Biochemist: The target is the PH domain of insulin receptor substrate 1 from Drosophila ananassae: GMVLSGYHKKLKTMKKKFFVLYEETSINQARLEYYDTEKKFLQRAEPKRVIYLKDCFNINRRLDTKHRFVIVLSSREGGFGIVLESENDLRKWLDKLLLLQR

The starting binder is a nanobody of 126 residues: EVQLVESGGGVVQPGGSLRLSCAASGFTLSENLMYWYRQAAGIERELIASILNSGSIYYVDSVKGRFTISRDNSENTMYLQMNSLRAEDTGLYYCARQLFGLSSSSSSSSSPNDYWGQGTLVTVSS

In silico complex, binder last:
Amino acid sequence: GMVLSGYHKKLKTMKKKFFVLYEETSINQARLEYYDTEKKFLQRAEPKRVIYLKDCFNINRRLDTKHRFVIVLSSREGGFGIVLESENDLRKWLDKLLLLQR
Amino acid sequence: EVQLVESGGGVVQPGGSLRLSCAASGFTLSENLMYWYRQAAGIERELIASILNSGSIYYVDSVKGRFTISRDNSENTMYLQMNSLRAEDTGLYYCARQLFGLSSSSSSSSSPNDYWGQGTLVTVSS
Repeated sequence: GMVLSGYHKKLKTMKKKFFVLYEETSINQARLEYYDTEKKFLQRAEPKRVIYLKDCFNINRRLDTKHRFVIVLSSREGGFGIVLESENDLRKWLDKLLLLQR
Repeated sequence: EVQLVESGGGVVQPGGSLRLSCAASGFTLSENLMYWYRQAAGIERELIASILNSGSIYYVDSVKGRFTISRDNSENTMYLQMNSLRAEDTGLYYCARQLFGLSSSSSSSSSPNDYWGQGTLVTVSS
């Protein structure tokens, strides 16, 4: 099921999106989704994007950007970056992403 | 072994109130995304309210201000308080837990990824 949710910004556009992180179940793969708003998520709209963690060959904090709290998920489709609001948020999300990627 | 059992439906006059219950077993209700749906005769199920494990709540516009979703973690039960009932609120009311947060379309009504109760009937008539 869902293990984390919250608003973060997409690195490329700096647009605020509502992110939802799902753990693997017997029928579902671990994945990161985002929606334009929490309301869209709660009303069961389709996610704007789904990123399956098994498709990511690297998930890392990035320090080479102008933003202080950045996570990048790298897959064959390219890199996807998230800007978080604090060190604590970054640690929470990064730890869970790495756990679920395994 | 996952089960959802709705109760509390009945016949009520316009302007009346009912409180629906959704008793969950086989999982912890407060750790899951939970939904209330309703289905009037001849139309598809309509999502009317949602509650996140964080406590965030969504209502469809037609029930906002009249219906209140809540839960009691000690009883593993979700509630829908329905006030100021109208004839258009008549229908079969279901609670649901979805394992997959991807589909918002008609596929969720018969999907093996969704857990649904059997429903409780609400009739609003004079």

Which part of the target are we looking at?

Structural biologist: A surface that includes a helix, from about E38 to Q43, the loop after it, from R44 to P47, and strands carrying Y22, R31 and Y52. Numbering runs sequentially along each chain, without an antibody scheme. Every structure and outcome here is computed, not measured.

Biochemist: The first trial makes the change L33F in the binder's CDR1. What does the leucine touch?

Structural biologist: We can't say, because the starting design, our baseline until something beats it, has no reliable placement on the target. The variant is predicted to bind worse. It has no settled position either, so contacts can't explain the cost of the aromatic ring.

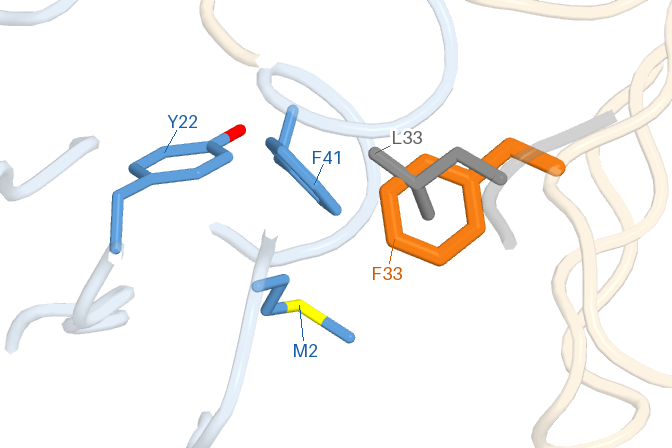
L33F with target M2, Y22 and F41, showing the old side chain in gray, the new one in orange and target residues in blue. These views use one predicted model apiece and draw its polar contacts as dashes; only those that persist from model to model count as bonds in the text.

Biochemist: What about Q98D, in CDR3?

Structural biologist: The glutamine's partners are likewise unknown, and the predicted effect is negative. A shorter, acidic side chain leaves the placement unresolved.

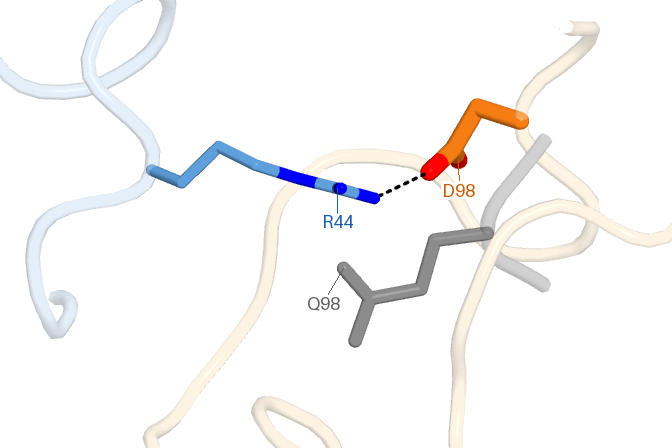
Q98D with target R44.

Biochemist: And L99V with L102P, both in CDR3?

Structural biologist: Neither leucine has assignable contacts. Predicted binding is about the same, so the baseline stays. A pose does emerge, with P102 against target R44 and V99 grazing target G1, but it brings no clear advantage.

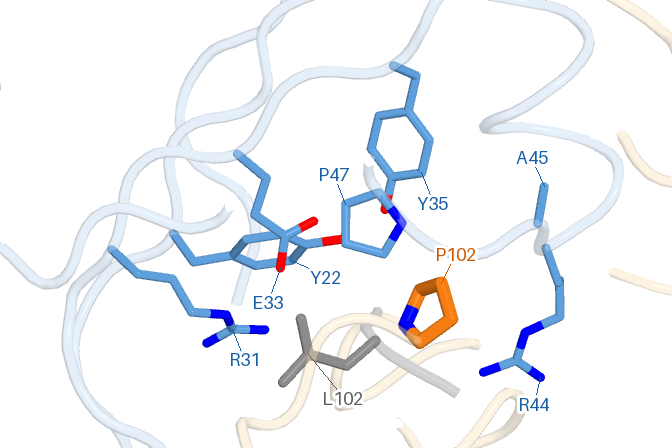
L102P with target Y22, R31, E33, Y35, R44, A45 and P47.

Biochemist: Next come Y35W in CDR1 and N113M in CDR3.

Structural biologist: The old contacts are again unknown, and the calculation disfavors the pair. Both changes add hydrophobic surface, but without a dependable pose I can't blame either.

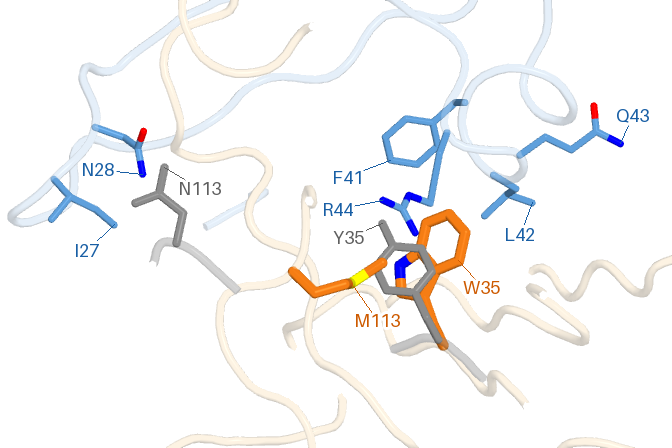
Y35W and N113M with target I27, N28, F41, L42, Q43 and R44.

Biochemist: How about S50K in CDR2 with S103F in CDR3?

Structural biologist: Two small serines with no known partners become much larger residues. Predicted binding is weaker, and the complex remains too uncertain to show why.

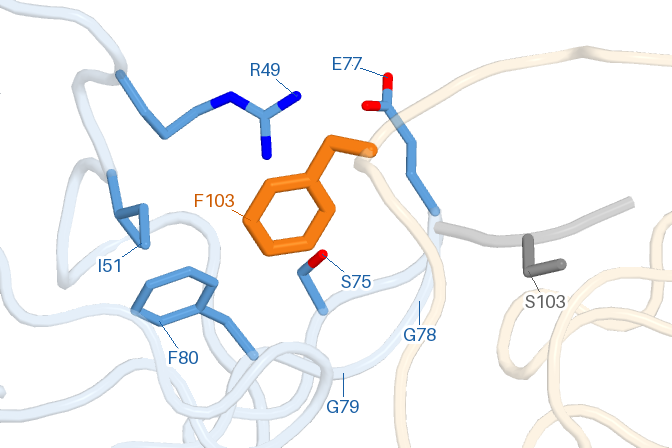
S103F, with the old binder laid onto the new pose, and target R49, I51, S75, E77, G78, G79 and F80.

Biochemist: And changing two binder tyrosines, Y35N and Y58F?

Structural biologist: One loses its ring and the other, in CDR2, its hydroxyl, with no established contacts for either. This is predicted to be harmful. The binder still lacks a clear position, so the cause is open.

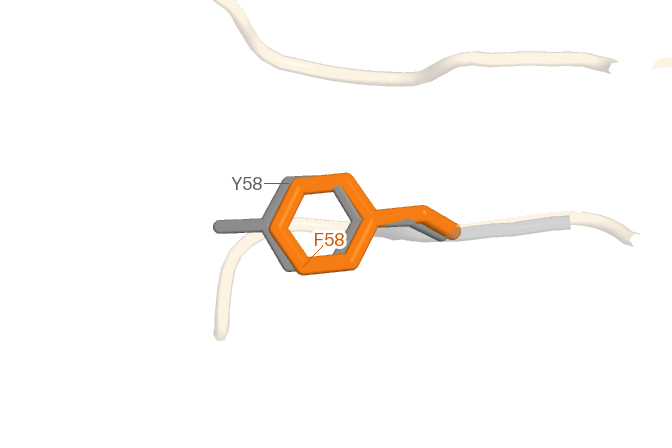
Y58F, with the old binder laid onto the new pose.

Biochemist: What happens with Q98E and F100G in CDR3?

Structural biologist: We start from the same unplaced design. This variant is predicted to bind far better and becomes the baseline. E98 lies against target Y22 and hydrogen-bonds to it, while the G100 backbone hydrogen-bonds to target N28 and R31. Glutamate reaches farther than the aspartate tried earlier and accepts hydrogen bonds more strongly than glutamine. Glycine may let the loop bend and bring its backbone close. This trial can't divide the credit between them.

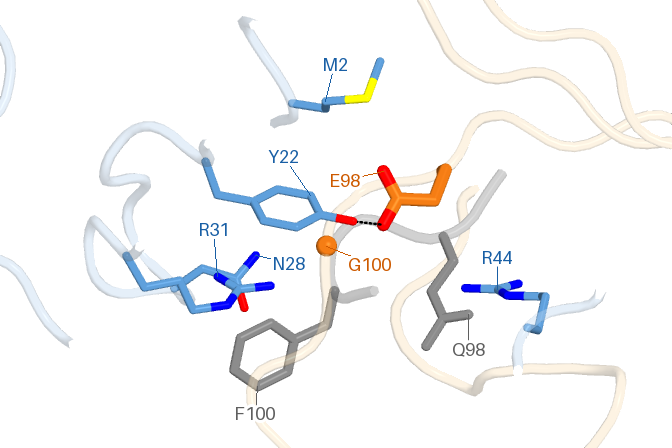
F100G and Q98E with target M2, Y22, N28, R31 and R44.

Biochemist: On that baseline, what does S111D do?

Structural biologist: S111, in CDR3, only brushes target R44. The change is predicted to be neutral and isn't kept. The aspartate also just brushes R44, forming no salt bridge, and binder L102 loses its backbone hydrogen bond to target N28.

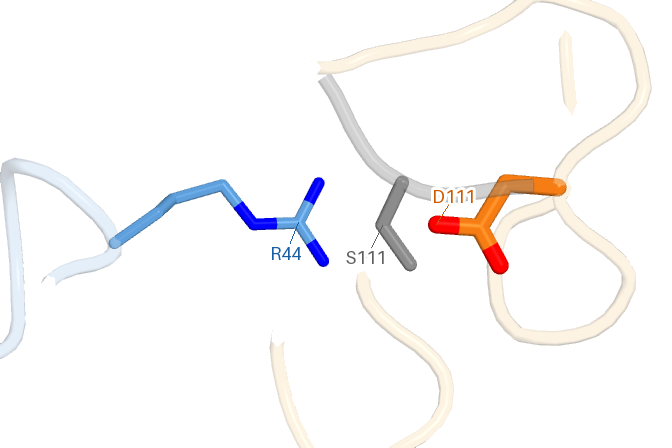
S111D with target R44, the old binder laid onto the new pose.

Biochemist: And D114V, farther along CDR3?

Structural biologist: D114 forms a salt bridge with target R44. Replacing it is predicted to be harmless, though the baseline stays. Valine hardly reaches R44, which also loses a hydrogen bond from binder Y35 and packing from binder L47. Meanwhile, binder L102 gains contact with target V50. That may compensate, or the salt bridge may be worth little, as is common near solvent.

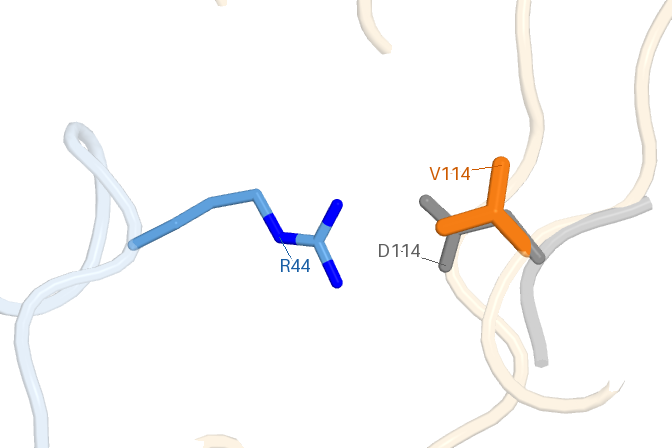
D114V with target R44.

Biochemist: What about D114Y instead?

Structural biologist: It removes the same salt bridge, and predicted binding is far weaker. The tyrosine rests on target R44 and hydrogen-bonds to it, and binder S103 and S104 gain contacts along target R44 to E46. However, binder Y37 loses its hydrogen bond to target R44, binder L52 leaves target L42, and the binder's L102 backbone releases target N28. Since valine is tolerated, I suspect the bulky ring shifts the wider interface.

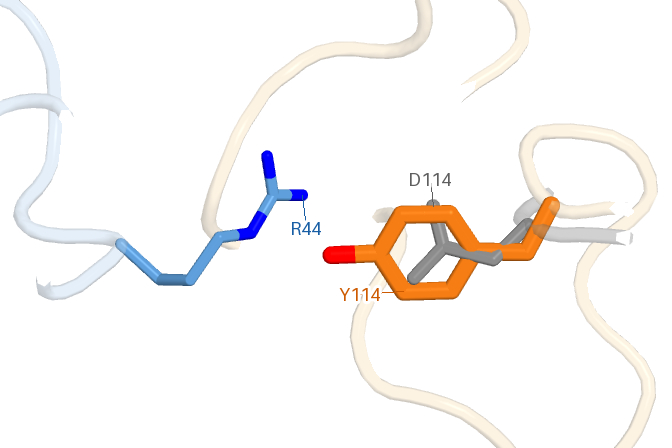
D114Y with target R44.

Biochemist: Then G100S together with D114L?

Structural biologist: The glycine's backbone bonds to target N28 and R31, and the aspartate pairs with target R44. The predicted effect is negative. S100 hydrogen-bonds to N28 but not R31, L114 leans on R44, and binder L52 again loses target L42. Losing the R31 bond may matter, but so may the leucine's size.

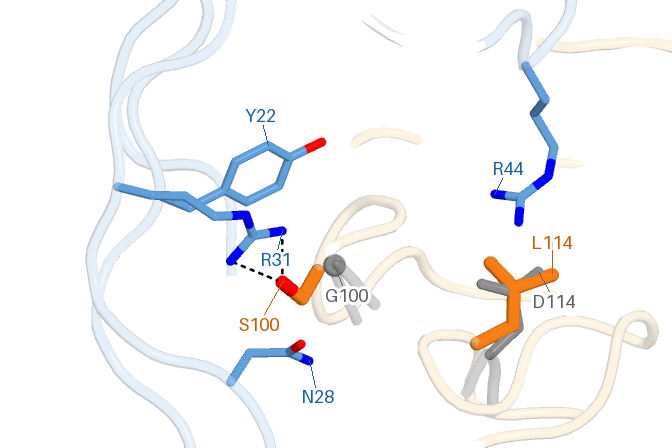
G100S and D114L with target Y22, N28, R31 and R44.

Biochemist: How do L33Y and E98V fare?

Structural biologist: L33 sits against target F41, and E98 holds target Y22. The pair is predicted to bind far worse, and the pose becomes unreliable. Valine's side chain can't make the glutamate's hydrogen bond, and tyrosine may be too large at 33, where phenylalanine is also disfavored. Either could be responsible.

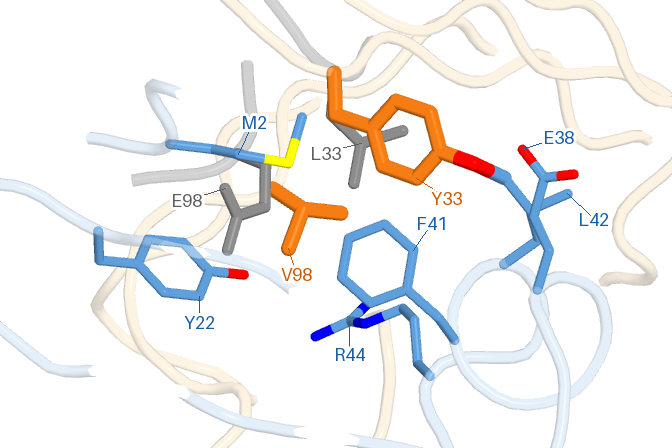
L33Y and E98V with target M2, Y22, E38, F41, L42 and R44.

Biochemist: And E98Q with D114V?

Structural biologist: These replace the partners of target Y22 and R44. The calculation strongly disfavors the combination, and no trustworthy pose remains. Because D114V alone is predicted to be harmless, E98Q is the likely cause. Glutamine has nearly the same shape as glutamate, which suggests that the carboxylate matters and that G100 isn't enough without it.

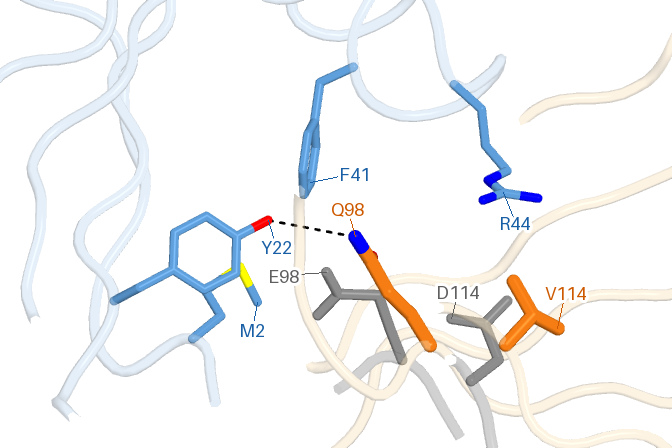
E98Q and D114V with target M2, Y22, F41 and R44.

Biochemist: What does S104K do in CDR3?

Structural biologist: The serine makes only glancing contact with target E46. The change is predicted to be helpful and joins the baseline. The lysine has no consistent partner here, so direct contacts don't explain the gain. Longer-range attraction to E46 is one possibility.

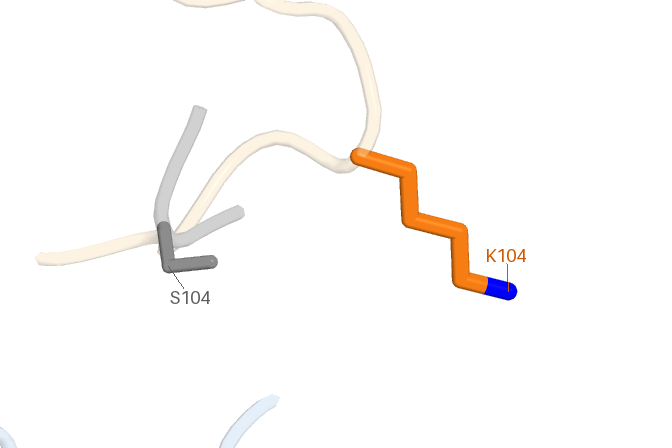
S104K, with the old binder laid onto the new pose.

Biochemist: Now T28I in CDR1, with D114V?

Structural biologist: T28 has no lasting contact with the target, while D114 has its salt bridge to target R44. Predicted binding is stronger, and both changes are kept. I28 finds no steady partner either, and V114 only skims R44. Binder K104 now packs against target E46, though close to the like charge of target R31, and binder N113 leaves target I27. D114V alone is neutral on the earlier baseline, but neither change is isolated alongside K104, so the source of the gain is unclear.

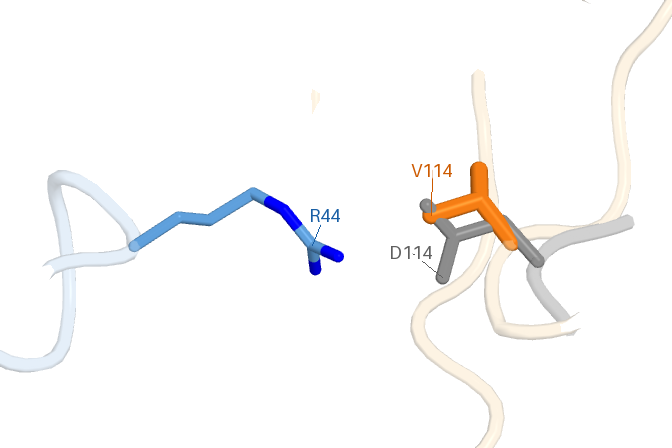
D114V with target R44.

Biochemist: What about G101S with S111D, both in CDR3?

Structural biologist: The G101 backbone hydrogen-bonds to target R31, and S111 now has no regular contact. This variant is predicted to bind worse. S101 loses that bond and only grazes target R31, E33 and R44. Yet D111 forms a salt bridge with R44, binder L52 and L102 gain packing on target F41 and V50 respectively, and binder K104 is no longer close to R31. Since S111D is neutral earlier, losing the glycine probably outweighs these apparent gains.

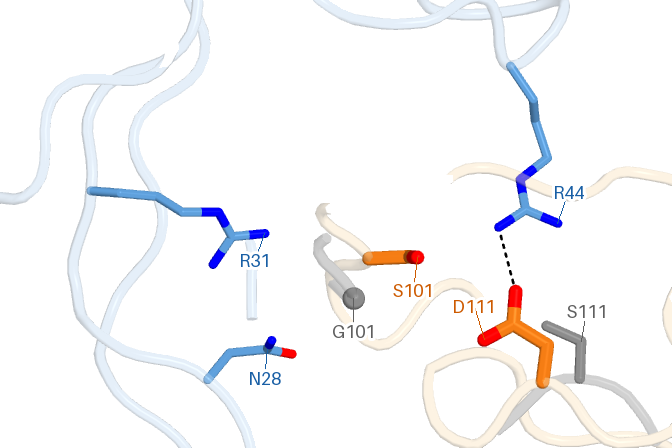
G101S and S111D with target N28, R31 and R44.

Biochemist: Which design comes out best overall?

Structural biologist: The one carrying T28I, Q98E, F100G, S104K and D114V. It is predicted to bind far better than the start, with moderate confidence in the modelled interface.

Its sequence is: EVQLVESGGGVVQPGGSLRLSCAASGFILSENLMYWYRQAAGIERELIASILNSGSIYYVDSVKGRFTISRDNSENTMYLQMNSLRAEDTGLYYCARELGGLSKSSSSSSSPNVYWGQGTLVTVSS

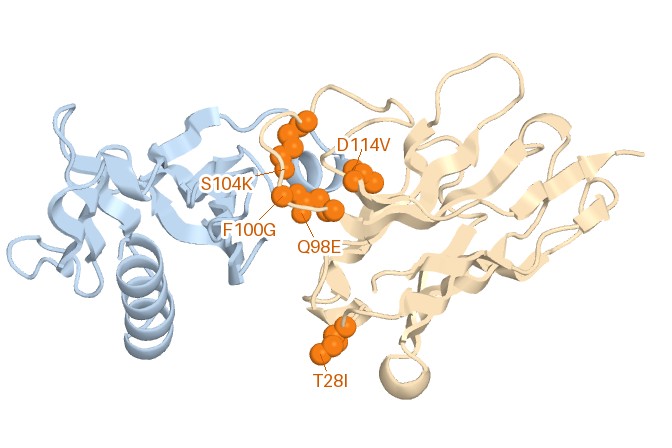
The final complex, with the target pale blue, the binder pale orange and side chains that differ from the start as orange spheres.

Biochemist: So what does this target want from a binder?

Structural biologist: The predictions favor a CDR3 with glutamate at 98 to hydrogen-bond to target Y22, and glycines at 100 and 101 to offer their backbone to target R31. Beside them, binder L102 packs against target R31 and Y52. Lysine is favored over serine at 104; in the final model it hydrogen-bonds to target Y22 and lies along target R44 to E46.

The target helix is covered largely by hydrophobic side chains. Binder L33 meets target F41, binder L52 meets target L42 and nearby M2, binder Y58 spans target K39, L42 and Q43, and framework L47 touches Q43. Binder S50, S56 and Y35 add hydrogen bonds to the target's L42 backbone, E38 and R44, respectively. These roles rest mostly on the modelled structure, since few of those positions are varied alone.

The predictions argue against shortening or neutralizing E98, replacing either glycine with serine, or putting aromatic rings at 33 or 114, though some of that evidence comes from paired changes or uncertain poses. They give little reason to chase a salt bridge with target R44: losing one can be harmless, and gaining one doesn't ensure stronger predicted binding.